Mutating a minibinder against a YlxR domain-containing protein

The target, a YlxR domain-containing protein from Chloroflexota: MMSPKHIPLRTCVQCRQVKPKRELVRVVRSPQGTVEVDERGKAAGRGAYLCRNRVCWERALAGDRLGHALEIKISATDRERLAEYSCRFPAVEQEPADREKGERAAALAES

The starting 64-residue binder: PPIYVKGMSIEELADMAIKVEGWSISAFAEFMRKALAELKKLGYSEDEFQDIVDKKAYQMGLYQ

A model of the two together, with the target as the first chain:
């Protein structure tokens, strides 16, 4: 049986959905300890990924999953900058982890 | 089928990740959740591990 083709996949740190890497945003802890968006995916440091969905960002910034994945307490300044960045994404309610989420997220991304 | 990751090397985990991805995305997601503790023991972040998986897949000719 043929192996399926591989594409780069990543997991949203908040909702745990697995998606193509390009559909997620990388957030990185720099070597200097700042937490910032890595839009190109090339910045040095420990990274974590979030959906292009403001709900995931709001929950990640309100909770501890993002900080835990990056192994840092995210500063108030960095939290504010990340929250401002997330405003560019729609807020989409997500179903439990299964294939229905991809269909809803795709529909909203078209808008 | 059940996914077992305890005691696996980084190479074995990467092989399993590729295999499980071939079953379904849902199976891959479950594998990643179970693998987190083993990855931490081995000194790898999830980000670093998934880069390793990508590299292994390209070496195996499993690319788009």
């Amino acid at each position: 049986m043929m192996s399926p083709k591989h594409i780069p996949l990543r997991t949203c740190v908040q909702c745990r959905q697995v998606k193509p890497k390009r559909e997620l945003v990388r957030v990185v802890r720099s070597p200097q300890g700042t937490v910032e968006v890595d839009e190109r995916g090339k910045a040095a440091g420990r990274g974590a990924y979030l959906c292009r969905n403001r709900v995931c960002w709001e929950r990640a910034l309100a909770g501890d999953r993002l900080g835990h994945a990056l192994e840092i307490k995210i500063s108030a300044t960095d939290r504010e900058r990340l929250a401002e960045y997330s405003c560019r994404f729609p807020a989409v309610e997500q179903e439990p982890a299964d294939r229905e989420k991809g269909e809803r997220a795709a529909a909203l991304a078209e808008s | 089928p059940p996914i077992y990751v305890k005691g696996m090397s980084i190479e074995e985990l990467a092989d399993m990740a590729i295999k499980v991805e071939g079953w379904s995305i849902s199976a891959f997601a479950e594998f990643m959740r179970k693998a987190l503790a083993e990855l931490k023991k081995l000194g790898y972040s999830e980000d670093e591990f998934q880069d390793i998986v990508d590299k292994k897949a390209y070496q195996m000719g499993l690319y788009q």

The target's site combined a loop around His6 and Pro8 with strands carrying the hydrophobic Leu9 and Val18 and the positively charged Arg10, Arg16 and Arg26. The binder's first helix reached His6 and Leu9, its second covered Leu9 and Val18, and its third set acidic side chains against the arginines.

All structures and outcomes here are computed predictions, untested by experiment. Each candidate was built on the incumbent, the best design so far, and compared with it. Mutated positions are always the binder's, and the residues they touch are the target's.

1. The first candidate had arginine in place of Ala29, a second-helix residue that grazed the target's Val18. Predicted binding was weaker than the incumbent's, and the model found no reliable pose. A long cationic side chain may be a poor match for a hydrophobic spot on an arginine-rich surface.

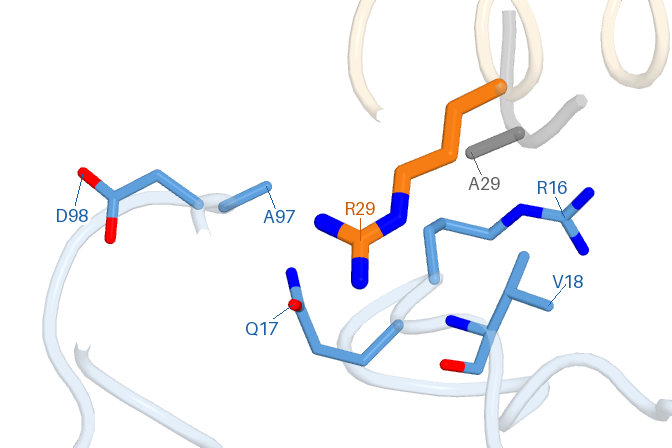
Arginine in place of Ala29 near target Arg16, Gln17 and Val18, with the old side chain gray, the new one orange and target residues blue. The close-ups each come from a single predicted structure, whose polar contacts are dashed; some don't hold up in repeat predictions, and the text doesn't count them.

2. Glutamate went in place of Tyr63, in the binder's C-terminal loop, which lightly touched Lys5 and His6. The prediction was essentially no change in binding. The pose shifted and the glutamate only brushed His6, suggesting that the ring had contributed little. Tyr63 stayed.

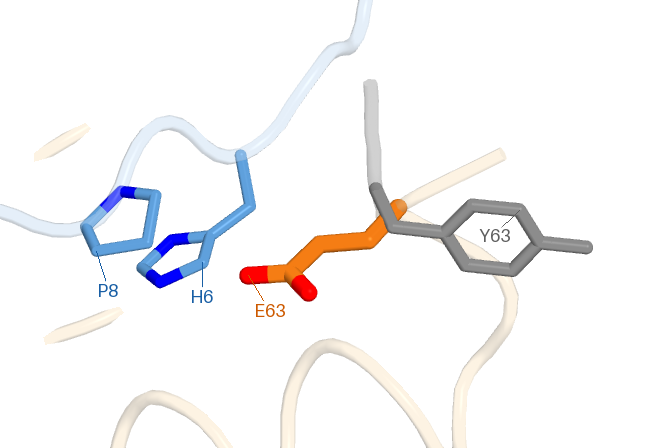
Glutamate in place of Tyr63, with target His6 and Pro8.

3. Next came tyrosine in place of Gln50, which lay against Arg10 from the third helix. This variant was predicted to bind more strongly and became the incumbent. Tyr50 kept the Arg10 contact and added hydrogen bonds to the side chain and backbone of Thr11. The ring probably offered a broad face to the arginine while extending a hydroxyl to new partners.

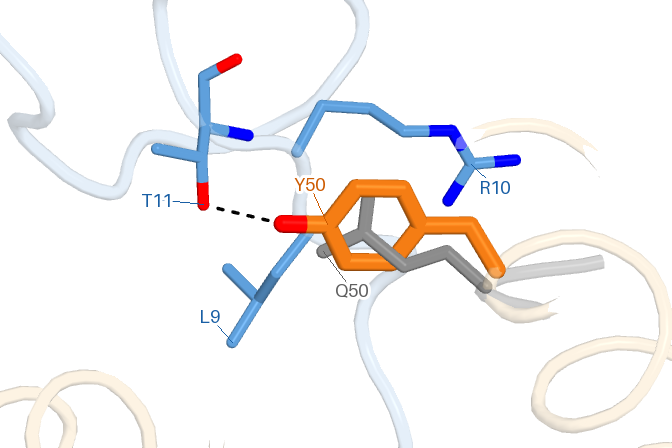
Tyrosine in place of Gln50, with target Leu9, Arg10 and Thr11.

4. This candidate combined leucine in place of Tyr50, the partner of Arg10 and Thr11, with asparagine in place of Val53, a third-helix residue just within reach of His6. Against the incumbent, computed binding was far weaker, with no dependable pose. Leucine cannot reproduce tyrosine's hydrogen bonds, and asparagine is a poor helix former, so either could have contributed.

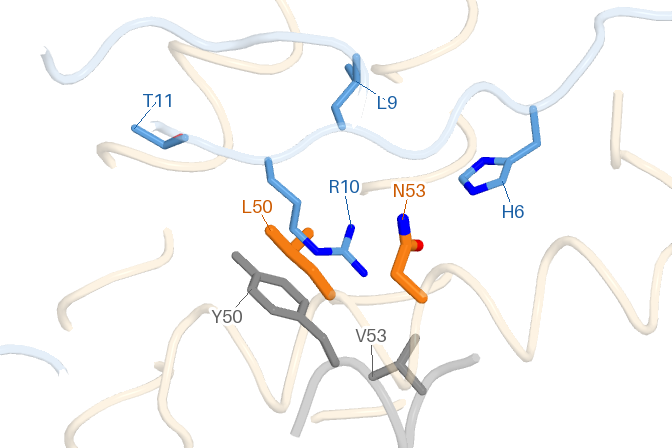
Leucine in place of Tyr50 and asparagine in place of Val53, with target His6, Arg10 and Thr11.

5. Phenylalanine was put in place of Leu62, a loop residue that skimmed Pro4, Lys5 and His6 in the incumbent. Modelled binding hardly changed, and leucine was retained. The ring made only glancing contact with Lys5 and His6, apparently finding no pocket to fill.

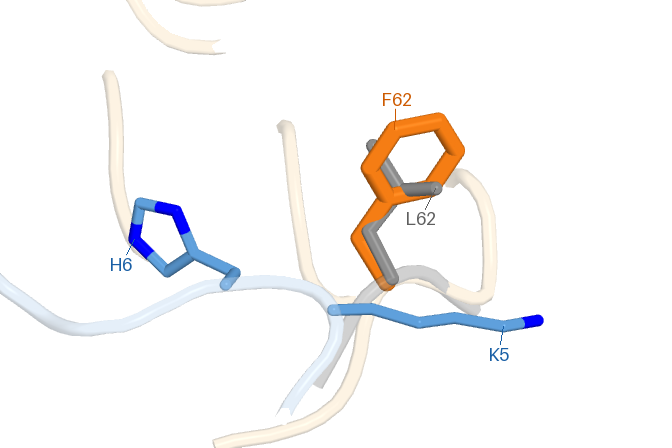
Phenylalanine in place of Leu62, with target Lys5 and His6.

6. Tyrosine in place of Glu21 was paired with lysine in place of Asp54. Glu21, on the first helix, had hydrogen-bonded to His6 and rested on Leu9. Asp54, on the third, had hydrogen-bonded to His6, touched Pro8 and formed a salt bridge with Arg10. The variant was predicted to be a far weaker binder and had no convincing pose. Reversing the charge beside Arg10 was a plausible cause, though the tyrosine's share could not be separated.

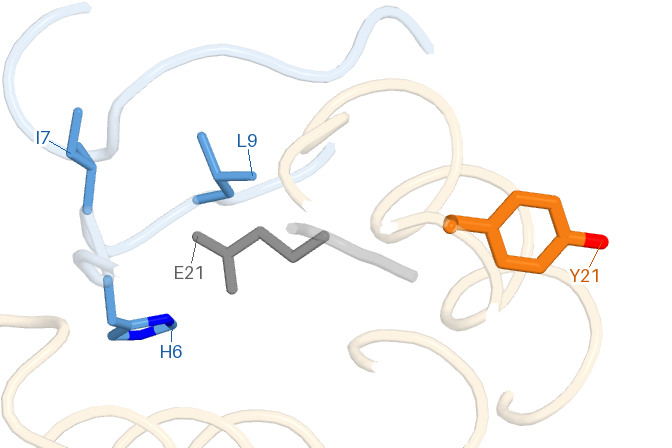
Tyrosine in place of Glu21, with target His6, Ile7 and Leu9.

7. Valine in place of Tyr50 revisited the position facing Arg10 and Thr11. Predicted binding was weaker than the incumbent's. Valine still lay against Arg10 but had no hydrogen bonds to Thr11, supporting the idea that tyrosine's reach and hydroxyl mattered.

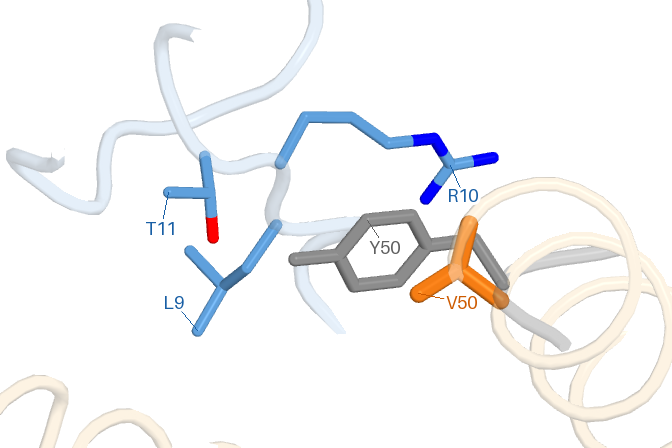
Valine in place of Tyr50, with target Leu9, Arg10 and Thr11.

8. Here valine in place of Glu21, which contacted His6 and Leu9, came with glutamine in place of Glu46, the third-helix salt-bridge partner of Arg16. The model gave a worse binder. Val21 scarcely reached His6 or Leu9, and Gln46 held no lasting contact. With polar interactions lost at both positions, neither mutation could be singled out.

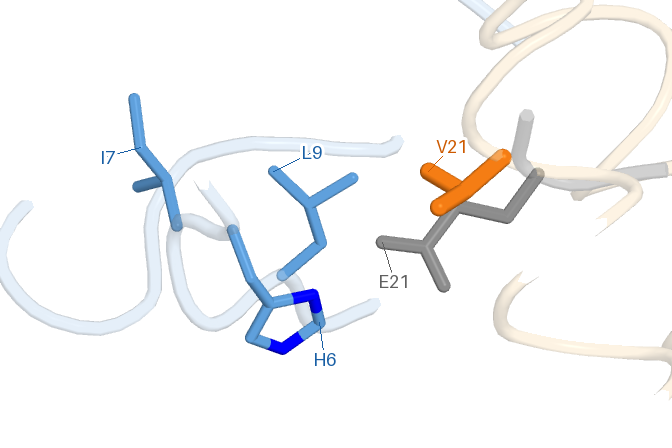
Valine in place of Glu21, with target His6, Ile7 and Leu9.

9. Tryptophan went in place of both Ser45, a loop residue grazing Arg46, and Asp54, which engaged His6, Pro8 and Arg10. This variant was expected to bind far more weakly, and its placement was uncertain. Crowding by either ring, or the loss of the aspartate's charge, could have been responsible.

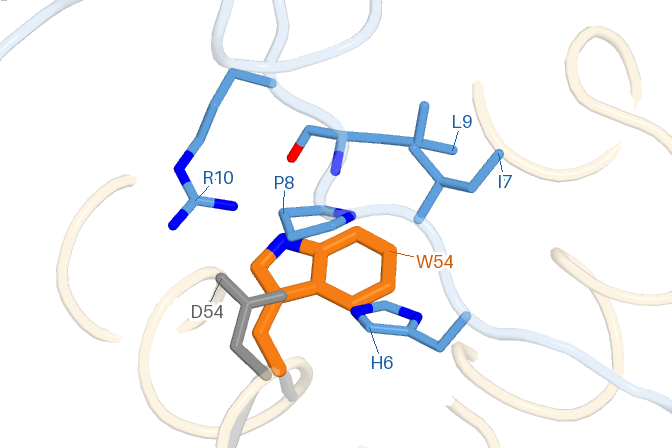
Tryptophan in place of Asp54, with target His6, Pro8 and Arg10.

10. Serine in place of Asp54 changed that same partner of His6, Pro8 and Arg10 on its own. Computed binding was far weaker than the incumbent's, again without a trustworthy pose. Serine is small and can hydrogen-bond, so the missing negative charge was a likelier explanation than crowding.

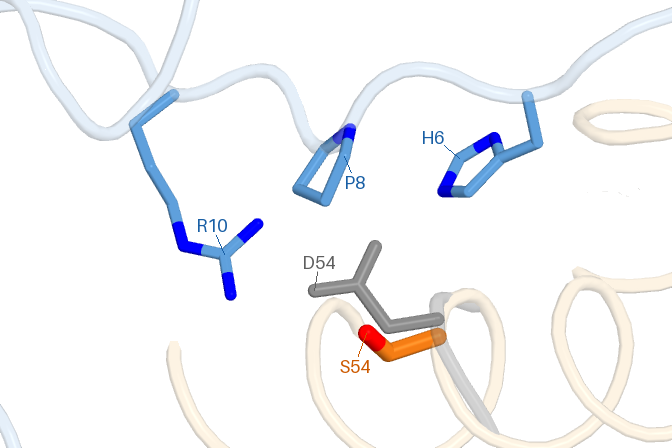
Serine in place of Asp54, with target His6, Pro8 and Arg10.

11. Aspartate in place of Glu21 shortened the side chain that spanned His6 and Leu9 while preserving its charge. The result was a worse binder in the model. Asp21 hydrogen-bonded to His6 and lay against it but lost Leu9, while the binder's Ala29 settled onto Val18. Length appeared to matter at position 21.

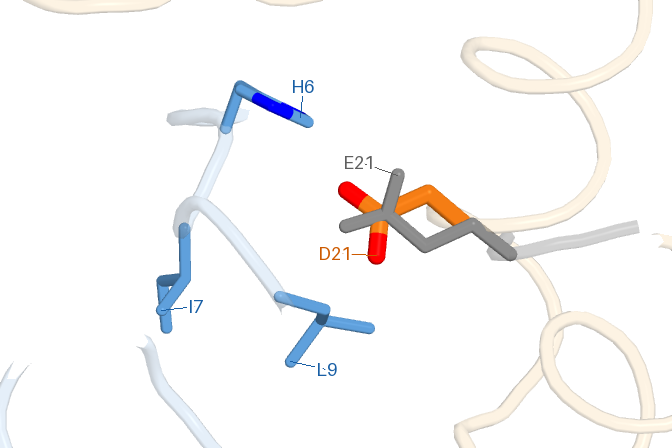
Aspartate in place of Glu21, with target His6, Ile7 and Leu9.

12. Histidine was tried in place of Asp54, the acid beside His6, Pro8 and Arg10. The variant was predicted to be a much weaker binder, and no clear pose emerged. Like serine, histidine offers hydrogen bonding without a negative charge, which again pointed to the Arg10 salt bridge.

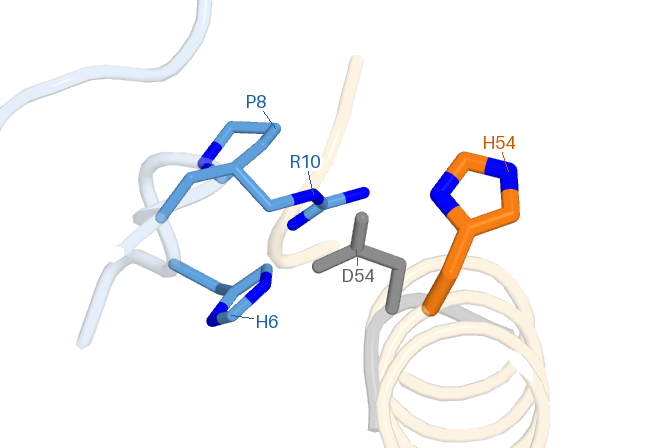
Histidine in place of Asp54, with target His6, Pro8 and Arg10.

13. Lysine in place of Tyr50 swapped out the ring that lay on Arg10 and bonded to Thr11. Modelled binding fell far below the incumbent's, and the binder could not be placed reliably. Repulsion from Arg10 would explain why lysine fared worse than the neutral valine had.

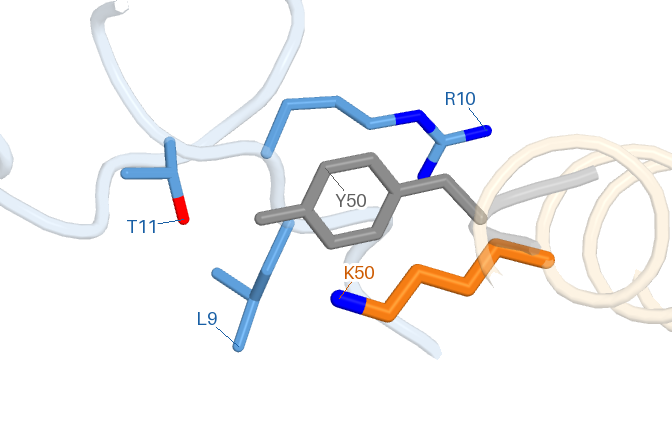
Lysine in place of Tyr50, with target Leu9, Arg10 and Thr11.

14. Proline went in place of Glu46, which paired with Arg16 near the start of the third helix. The prediction was a far worse binder with no settled pose. Proline cannot form that salt bridge and may also have constrained the backbone next to the binder's Asp47, the partner of the target's Arg26 and Gly47.

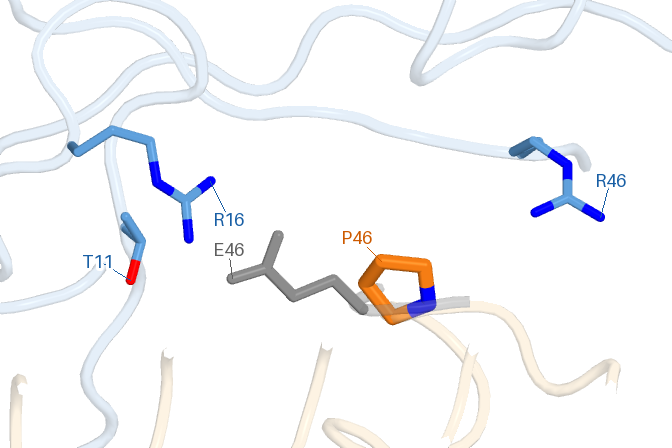
Proline in place of Glu46, with target Thr11, Arg16 and Arg46.

15. This candidate carried lysine in place of Leu36, at the fringe of Arg16 on the second helix, and methionine in place of Ala57, which sat against His6 on the third. It was predicted to bind more weakly than the incumbent. Met57 kept the His6 contact, while Lys36 brought a positive charge close to Arg16. Repulsion was the more obvious suspect, but neither mutation was tested alone.

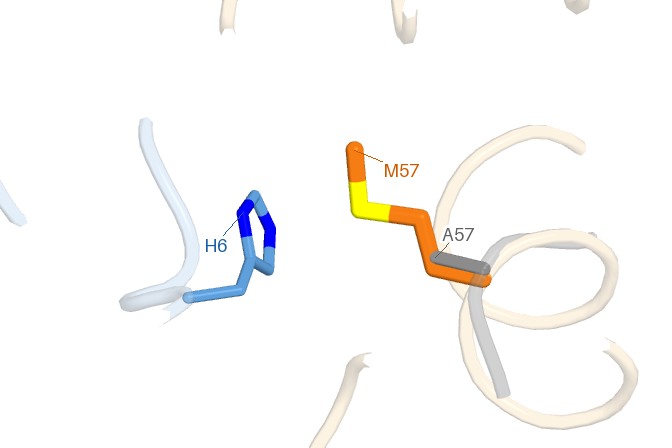
Methionine in place of Ala57, with target His6.

16. Tyrosine was placed at the second-helix position of Ile25, which rested on Val18. Computed binding was about equal to the incumbent's, so isoleucine stayed. The ring touched Leu9 and Glu103 as well as Val18. There was evidently room for it, but the wider contact brought no clear gain.

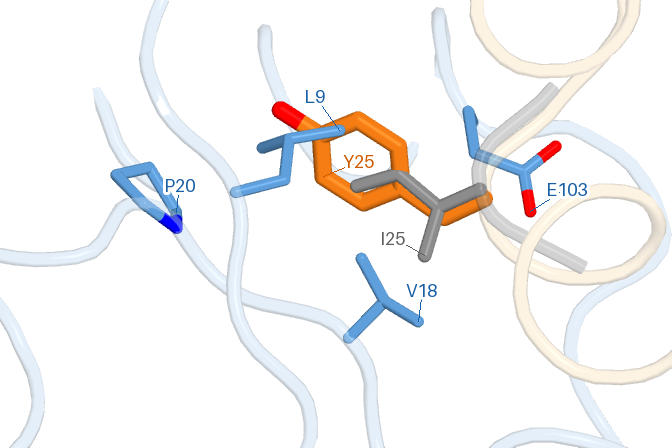
Tyrosine in place of Ile25, with target Leu9, Val18 and Glu103.

17. Glutamine in place of Glu21 removed the charge from the side chain contacting His6 and Leu9 while preserving its length. The model gave a better binder, which became the incumbent. Gln21 kept both interactions and added a hydrogen bond to the backbone of Ile7. Unlike a carboxylate, an amide can donate a hydrogen bond, a likely source of the gain.

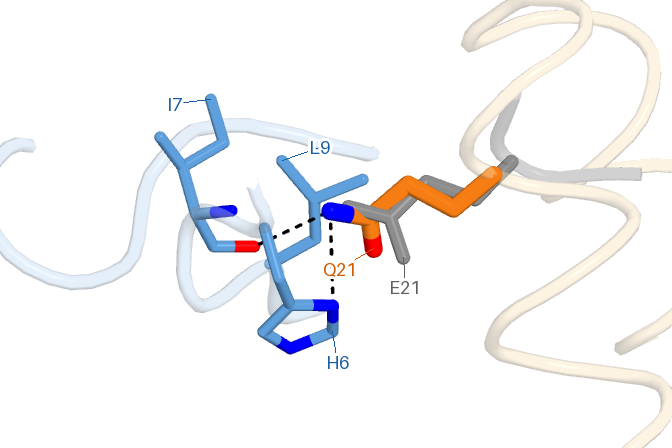
Glutamine in place of Glu21, with target His6, Ile7 and Leu9.

18. Alanine went in place of Val20, a first-helix residue with no persistent target contact. The variant was expected to be a weaker binder. In a shifted pose, Ala20 grazed Ala105, and the binder's Gln21, Trp23 and Ile25 engaged the target's C-terminal stretch at Ala106, Ala105 and Leu108, respectively. Meanwhile Ile25 left Val18, Tyr50 lost its bond to the Thr11 side chain, and Tyr63 came off His6. The new contacts apparently did not make up for these losses.

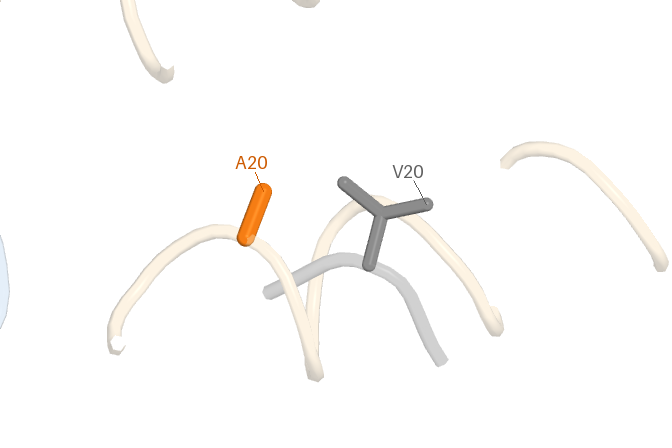
Alanine in place of Val20, with no target residue close enough to draw.

19. Valine in place of Ala14 was combined with glutamate in place of Trp23, both on the first helix and neither in steady contact with the target. Predicted binding was far stronger than the incumbent's, and both mutations were kept. Neither new side chain held a target contact, but the pose moved. The backbone of the binder's Ile18 hydrogen-bonded to His6, Ala29 settled on Val18, and Gln21 traded its His6 hydrogen bond for packing. Asp54 let go of His6 and Pro8 but kept Arg10. These contacts did not readily explain so large a gain. Altered helix packing or extra negative charge may have helped, but neither mutation could be credited alone.

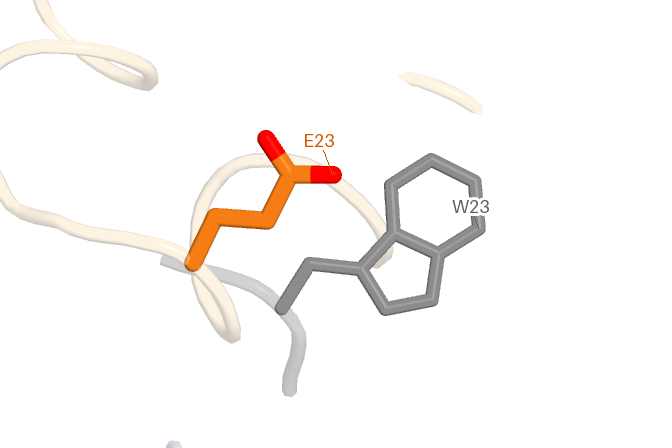
Glutamate in place of Trp23, with no target residue close enough to draw.

The best design overall carried Val14, Gln21, Glu23 and Tyr50. It had a confidently modelled interface and was predicted to bind far better than the starting design.

Its sequence: PPIYVKGMSIEELVDMAIKVQGESISAFAEFMRKALAELKKLGYSEDEFYDIVDKKAYQMGLYQ

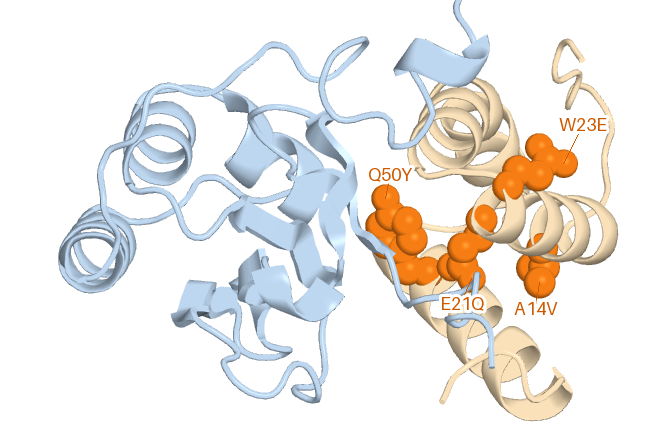
The final complex, with the target pale blue, the binder pale orange and side chains that differ from the start as orange spheres.

For this target, the predictions favored acids along the binder's third helix: Glu46 for the target's Arg16, Asp47 for Arg26, and Asp51 and Asp54 for Arg10. Every candidate lacking Asp54 fared far worse, whereas Asp47 and Asp51 were never varied. Position 50 did best with tyrosine, lying on Arg10 and hydrogen-bonding to Thr11. Position 21 did best with glutamine, long enough to reach Leu9 and able to bond to the Ile7 backbone.

Hydrophobic side chains at binder positions 25, 28 and 29 covered the target's Leu9 and Val18 patch, with room for a ring at 25. Positions 62 and 63, beside His6, tolerated the swaps tried. Away from the contacts, the models favored keeping Val20 and taking Val14 and Glu23 together. They argued against positive charges near the target's arginines, proline at 46, and shorter side chains at 21 or 50.